The target is a bacterial VapC family toxin from a type II toxin-antitoxin system: MRKVLIDTNMYSAFKRGNKDIVSAFQHIDYIGINIVVLAELYAGFKGSKKENSNRIELESFINSPRVHFINNDMDTADFYAQIFNSLKKKGTPIPTNDIWIAASALQNGLALFTLDKHFQYVDGLILK

The starting binder is a 125-residue nanobody: EVQLLESGGGLVQPGGSLRLSCAASGRTSGILAMGWFRQAPGKGREFVATILRILGDTYYGDSVKGRFTISRDNSKNTAYLQMNSLRAEDTAVYYCAALLEPTDDVDLPSEYAYWGQGTQVTVSS

Predicted complex (target, then binder):
Amino acid sequence: MRKVLIDTNMYSAFKRGNKDIVSAFQHIDYIGINIVVLAELYAGFKGSKKENSNRIELESFINSPRVHFINNDMDTADFYAQIFNSLKKKGTPIPTNDIWIAASALQNGLALFTLDKHFQYVDGLILK
Amino acid sequence: EVQLLESGGGLVQPGGSLRLSCAASGRTSGILAMGWFRQAPGKGREFVATILRILGDTYYGDSVKGRFTISRDNSKNTAYLQMNSLRAEDTAVYYCAALLEPTDDVDLPSEYAYWGQGTQVTVSS
Repeated sequence: MRKVLIDTNMYSAFKRGNKDIVSAFQHIDYIGINIVVLAELYAGFKGSKKENSNRIELESFINSPRVHFINNDMDTADFYAQIFNSLKKKGTPIPTNDIWIAASALQNGLALFTLDKHFQYVDGLILK
Repeated sequence: EVQLLESGGGLVQPGGSLRLSCAASGRTSGILAMGWFRQAPGKGREFVATILRILGDTYYGDSVKGRFTISRDNSKNTAYLQMNSLRAEDTAVYYCAALLEPTDDVDLPSEYAYWGQGTQVTVSS
């Protein structure tokens, strides 16, 4: 797969230099990062002695030609509602922020590149 | 390479306001942040302010917090420094600088790869 959306844990694994993840990123033409992932990263940075460098590293990541920031909109909200109700009917809830991330992936036609297996419960979501 | 061109310096009375501009040209796609440093005669370069290009986070030196505001217009590759409530101690040559690599030390001149020629700001009655 050459176009993906990443979640917070995937960004963190890439930043740490995980060999398999760094190698996988080299073959991806489009890397999306959603506003919810930014919020989670910022929340983690706030408690850190390295807040400034962490924010500037994120700036450098988003500055890459292959990386694209993706905001939420009214269509994202519709996808969110569909996913929320589907998961409720299945009895397989996932964290609210992960529903937003899944909604963004579906809305933008992107596979989700993630380490979290609970995304498998989201109908129509392709996992890398 | 990157070229930085400052403008907007001048003479102003204490309590007055002035707005500096820094236009970046050349290979600007690698710029992570644009900032301002100032140098009074016989002194080293003092950090004034820096702004991240995409994310827009701002950083200020303690001596200018609350009086100076940094901003940018990415369509023009330009950073702005709005200086209010100016004091005699703000008299200096103001240099624009560009950051190309992540750092914890946004306030250190050595972290910035490119520099403008400077613009004089003089606060005097």

The site is a mostly helical patch, chiefly target Lys49 to Asn63, where charged and polar side chains surround the hydrophobic Ile56, Leu58 and Ile62. Numbering runs sequentially along each chain, without an antibody scheme.

Every structure and effect on binding here is computed, not measured. Each candidate makes one swap in the parent, the best design so far.

## Candidate 1: E101K

Binder Glu101, in CDR3, has no steady contact with the target. What does E101K do to predicted binding?

It has essentially no effect, and the parent stays. Lys101 only grazes target Ile56, so the reversed charge probably sits too far out to matter.

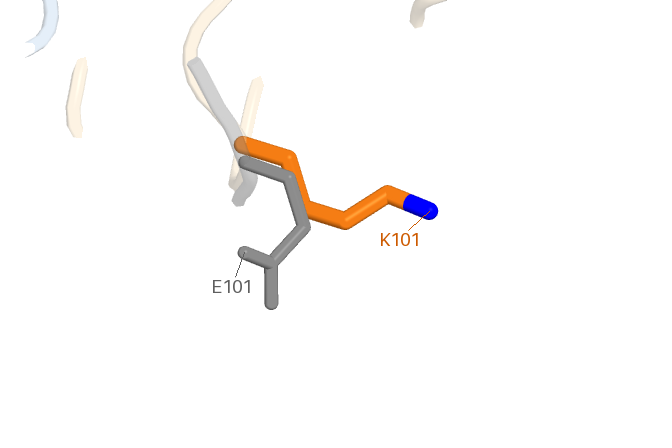
E101K is shown with the old side chain gray and the new one orange; target residues, blue in close-ups, are too distant to appear here. Each close-up shows one of several predicted models, with close polar atoms joined by dashes; the text goes by what most predictions agree on, which may be fewer bonds.

## Candidate 2: I54R

In CDR2, binder Ile54 lies against target Glu59, Ile62 and Asn63, and its backbone hydrogen-bonds to Glu59. Is I54R predicted to weaken binding?

Yes, and it is dropped. Arg54 keeps the backbone bond and adds one to the target's Ile62 backbone, but leaves Asn63. Compact hydrophobic packing seems worth more here than the extra bond.

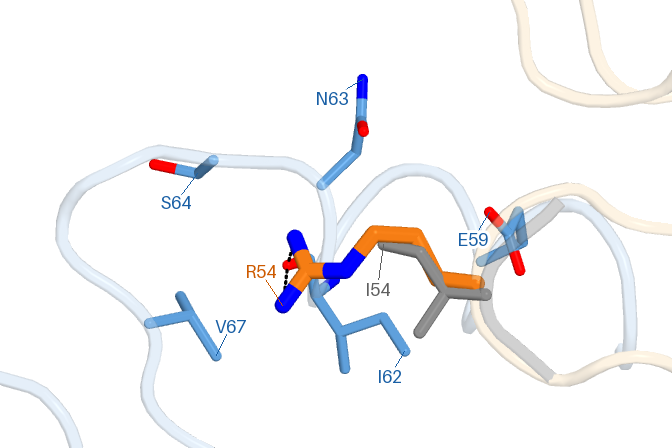
I54R is shown beside target Glu59, Ile62 and Asn63.

## Candidate 3: D57W

Binder Asp57, in CDR2, rests against target Arg55 and forms a salt bridge with it. What affinity change is expected for D57W?

A large increase, making this the new parent. Trp57 gives up the salt bridge but still lies against Arg55. Binder Leu52 now meets that arginine too, and the binder's Arg53 backbone bonds to target Glu59. A broad aromatic ring suits arginine's flat, charged end and may help seat the whole loop.

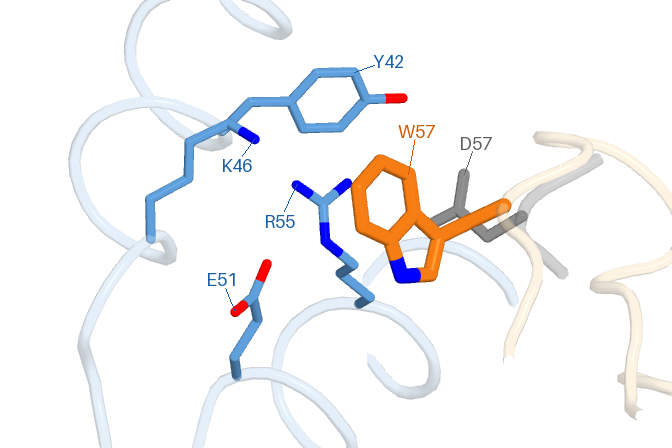
D57W is shown with target Tyr42, Lys46, Glu51 and Arg55.

## Candidate 4: D104E

In CDR3, binder Asp104 forms a salt bridge with target Lys50 and hydrogen bonds with Asn52 and Ser53. How does D104E affect modelled binding?

It improves it, and the swap is carried forward. Glu104 touches Lys50 without the salt bridge, keeps the hydrogen bonds and adds one to the target's Asn52 backbone. The longer side chain probably places its carboxylate better against that backbone.

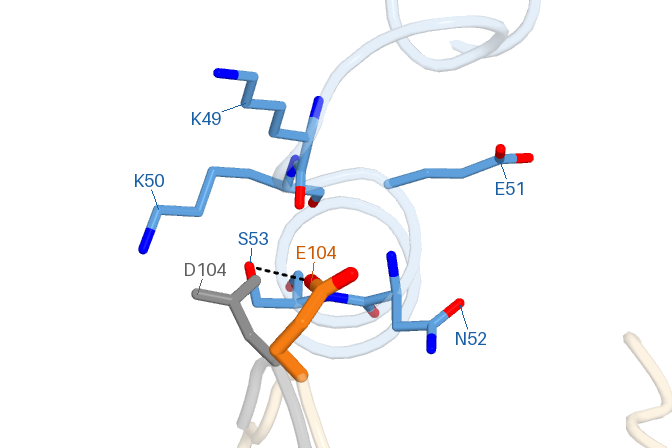
D104E appears beside target Lys50, Asn52 and Ser53.

## Candidate 5: L55D

Binder Leu55, in CDR2, nestles against target Leu58, Glu59 and Ile62, with a backbone hydrogen bond to Glu59. Does L55D make a weaker binder in the prediction?

Yes, far weaker, so the parent stays. Asp55 reaches target Tyr42 and forms a salt bridge with target Arg55, but abandons Leu58 and Ile62 and sits near the negative Glu59. Lost hydrophobic contact and charge repulsion likely outweigh the gains.

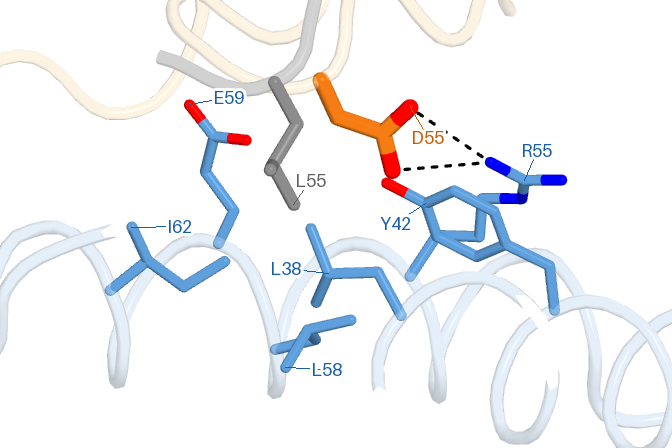
L55D is shown among target Tyr42, Arg55, Leu58, Glu59 and Ile62.

## Candidate 6: L55P

The parent's Leu55 still covers target Leu58, Glu59 and Ile62. What is the expected affinity change for L55P?

A large decrease, and the swap is discarded. The variant cannot be placed reliably on the target, so its contacts are unknown. Proline lacks an amide hydrogen and restricts the backbone, which could disrupt both the bond to Glu59 and the loop's shape.

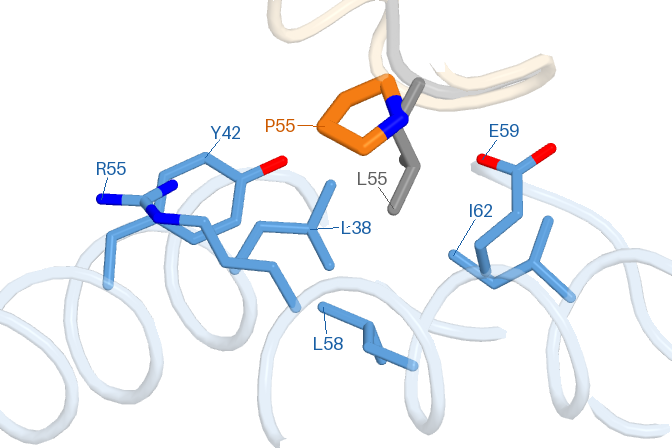
L55P is laid onto the parent's pose near target Leu58, Glu59 and Ile62.

## Candidate 7: T103H

Binder Thr103, in CDR3, only brushes target Asn52, Ser53 and Ile56. What does T103H do to computed binding?

It impairs it greatly, so threonine stays. His103 also makes little contact, but its neighbours shift: among other changes, binder Pro102 trades target Glu57 for Ser60, and binder Glu104 leaves target Lys50. The larger ring may disturb the loop, though its own contacts do not explain the loss.

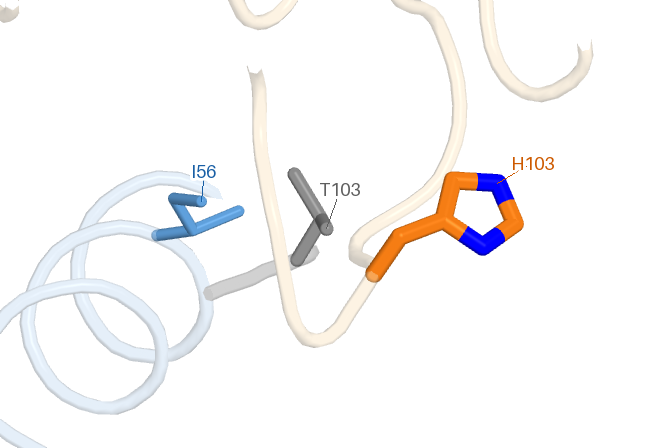
T103H is shown near target Ile56.

## Candidate 8: Y59L

Binder Tyr59, in CDR2, leans on target Asn52. Is the Y59L variant predicted to be a weaker binder?

No, a stronger one, and it becomes the parent. Leu59 hardly reaches Asn52, but binder Trp57 now spreads onto target Glu51 and Asn52. The smaller side chain plausibly gives the tryptophan room to settle.

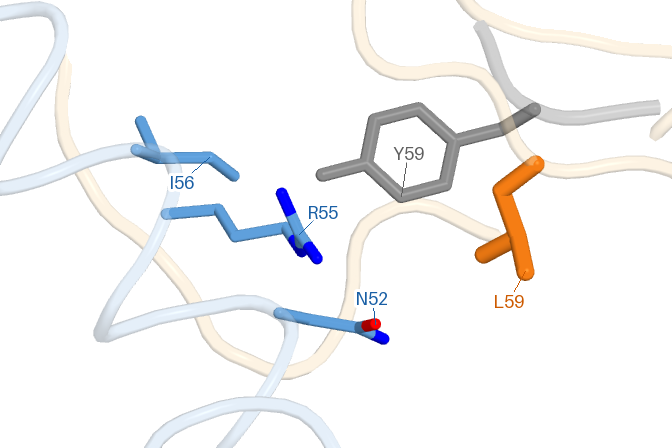
Y59L appears with target Asn52, Arg55 and Ile56.

## Candidate 9: G30S

In CDR1, binder Gly30 makes only glancing contact with target Asn63. What change in affinity is expected from G30S?

None to speak of, and the parent is retained. Ser30 finds no lasting partner on the target, suggesting that a small side chain at this edge neither helps nor obstructs.

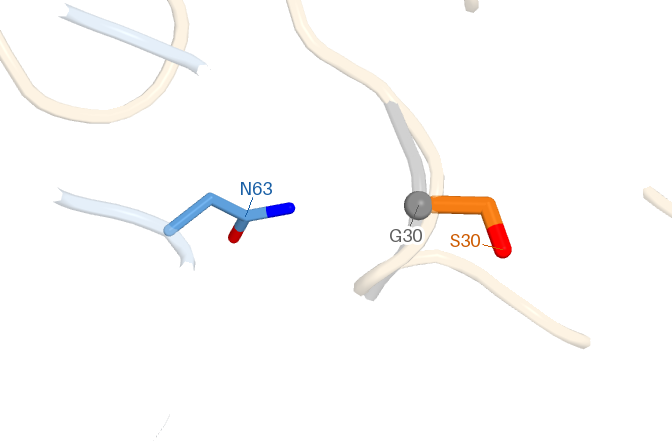
G30S is shown near target Asn63.

## Candidate 10: R53L

Binder Arg53, in CDR2, hydrogen-bonds to target Asn63 through its side chain and to Glu59 through its backbone. How does R53L affect predicted binding?

It leaves it about the same, so arginine stays. Leu53 loses the Asn63 bond but keeps the backbone one, while binder Trp57 slips off target Glu51. The backbone appears to be this position's main contribution.

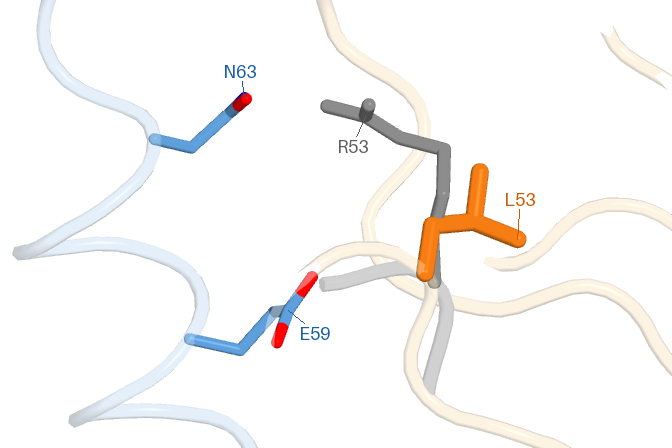
R53L is shown beside target Glu59 and Asn63.

## Candidate 11: L55R

Binder Leu55 sits against target Leu58, Glu59 and Ile62 in this parent too. Does L55R weaken modelled binding?

Yes, greatly, and it is rejected. The new arginine keeps the backbone bond to Glu59, but its packing shrinks to Ile62 alone. Even with a glutamate nearby, a positive side chain seems a poor substitute for leucine's hydrophobic fit.

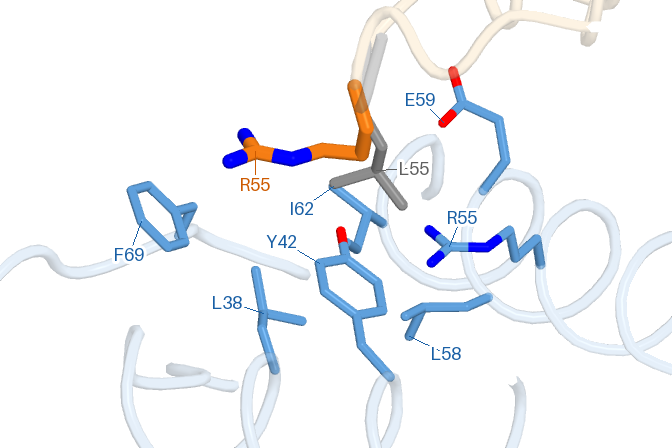
L55R appears among target Tyr42, Leu58, Glu59 and Ile62.

## Candidate 12: L52K

Binder Leu52, in CDR2, lies across target Arg55, Ile56 and Glu59. How is affinity expected to change with L52K?

It falls sharply, so leucine stays. No dependable bound arrangement emerges to supply contacts. One possibility is that lysine buries a positive charge beside target Arg55 while removing hydrophobic cover from Ile56.

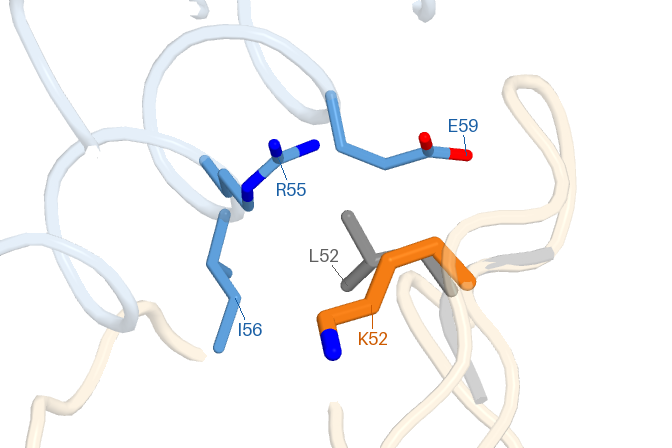
L52K is shown with target Arg55, Ile56 and Glu59.

## Candidate 13: E104L

Binder Glu104 touches target Lys50 and hydrogen-bonds with Asn52 and Ser53. What does E104L do to predicted binding?

It impairs it, and the parent stands. Leu104 merely skims Ser53, and binder Leu32 and Pro102 both lose target Ile56. Leucine's side chain cannot form hydrogen bonds, which probably costs CDR3 an anchor.

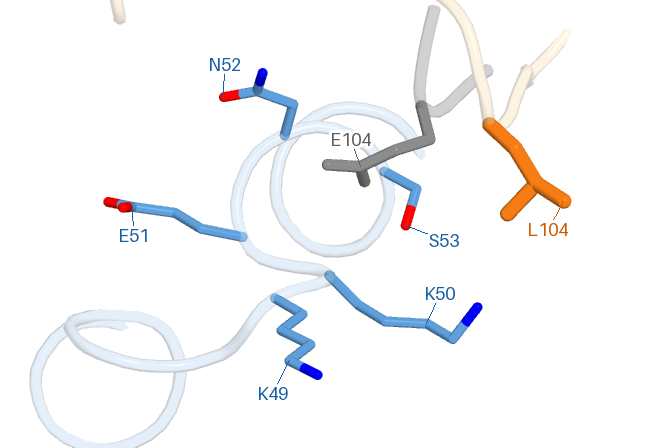
E104L is shown beside target Lys50, Asn52 and Ser53.

## Candidate 14: L59F

Binder Leu59 is only just in contact with target Asn52. Is L59F computed to make binding weaker?

Yes, much weaker, so it is dropped. Phe59 presses on target Asn52 and Ile56, but binder Trp57 loses target Glu51 and Asn52, and binder Leu32 loses Ile56. Like the original tyrosine, this aromatic ring seems to compete with the tryptophan for space.

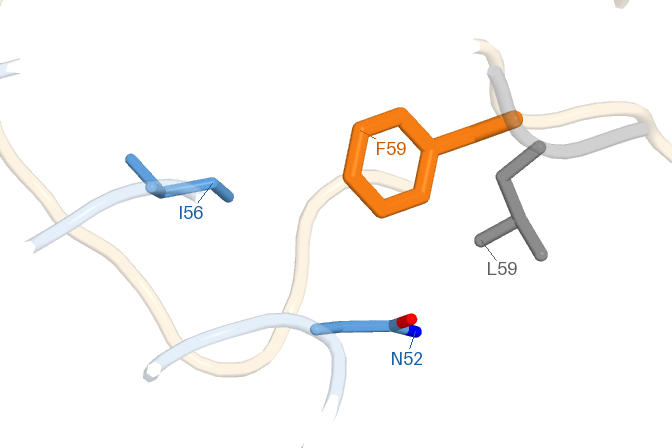
L59F appears next to target Asn52 and Ile56.

## Candidate 15: W57T

Binder Trp57 spans target Glu51, Asn52 and Arg55. What is the expected affinity change for W57T?

A large decrease, and tryptophan stays. Thr57 touches and hydrogen-bonds to Arg55 alone, while binder Leu32, Leu99 and Pro102 all come away from target Ile56. As with aspartate, a small polar partner for the arginine apparently cannot match the broad ring.

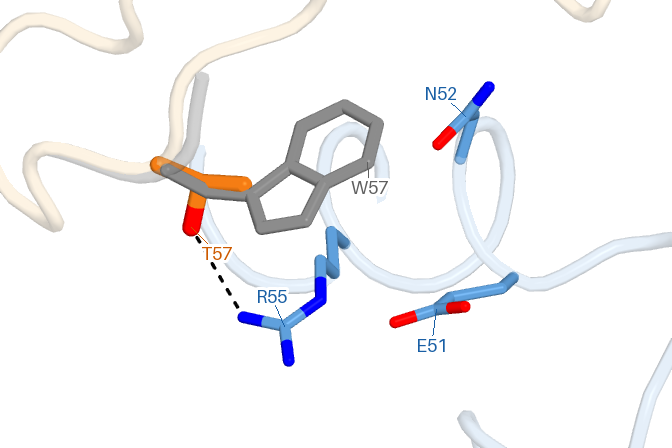
W57T is shown with target Glu51, Asn52 and Arg55.

## Candidate 16: L32Q

In CDR1, binder Leu32 contacts target Ile56, Glu59, Ser60 and Asn63. How does L32Q affect modelled binding?

It impairs it, and the swap is not kept. Gln32 retains Ile56 and Ser60 and bonds to the Ser60 backbone, but loses Glu59 and Asn63. The new bond probably fails to repay the lost packing and the cost of taking an amide out of water.

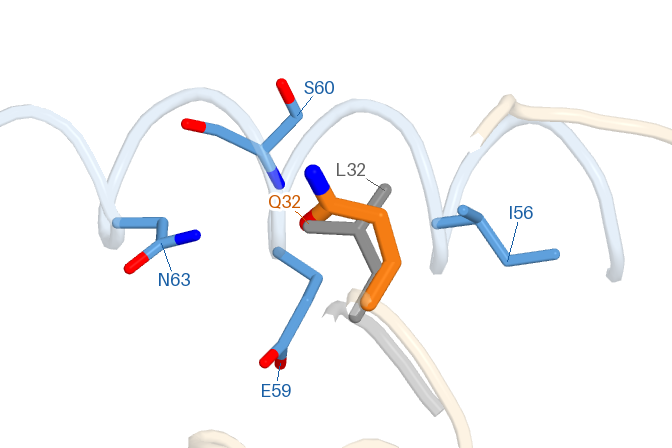
L32Q is shown among target Ile56, Glu59, Ser60 and Asn63.

## What the target wants

The best design is candidate 8, combining D57W, Y59L and D104E: EVQLLESGGGLVQPGGSLRLSCAASGRTSGILAMGWFRQAPGKGREFVATILRILGWTLYGDSVKGRFTISRDNSKNTAYLQMNSLRAEDTAVYYCAALLEPTEDVDLPSEYAYWGQGTQVTVSS

It is predicted to bind far better than the starting nanobody, and its interface is modelled with confidence.

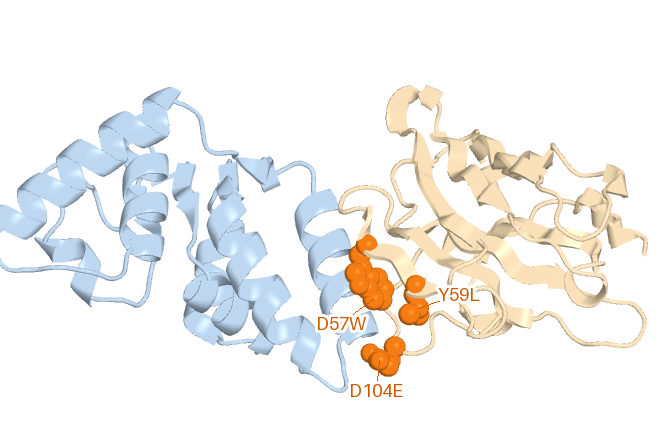
The final complex shows the target in pale blue and the binder in pale orange, with the D57W, Y59L and D104E side chains as orange spheres.

The predictions favor a hydrophobic face along the target helix, built from binder Leu32, Leu52, Ile54 and Leu55, with CDR2 backbone hydrogen bonds to target Glu59. They also favor a broad aromatic at binder position 57 against target Arg55, a modest aliphatic neighbour at binder position 59, and glutamate at binder position 104 to hydrogen-bond with target Asn52 and Ser53.

They disfavor charged or polar swaps in that hydrophobic face, even ones that add a salt bridge or hydrogen bond. Other binder changes to avoid are proline at 55, a small polar residue at 57, an aromatic ring at 59, histidine at 103 and leucine at 104. Binder positions 30, 53 and 101 each tolerate the one swap tried, with no predicted gain.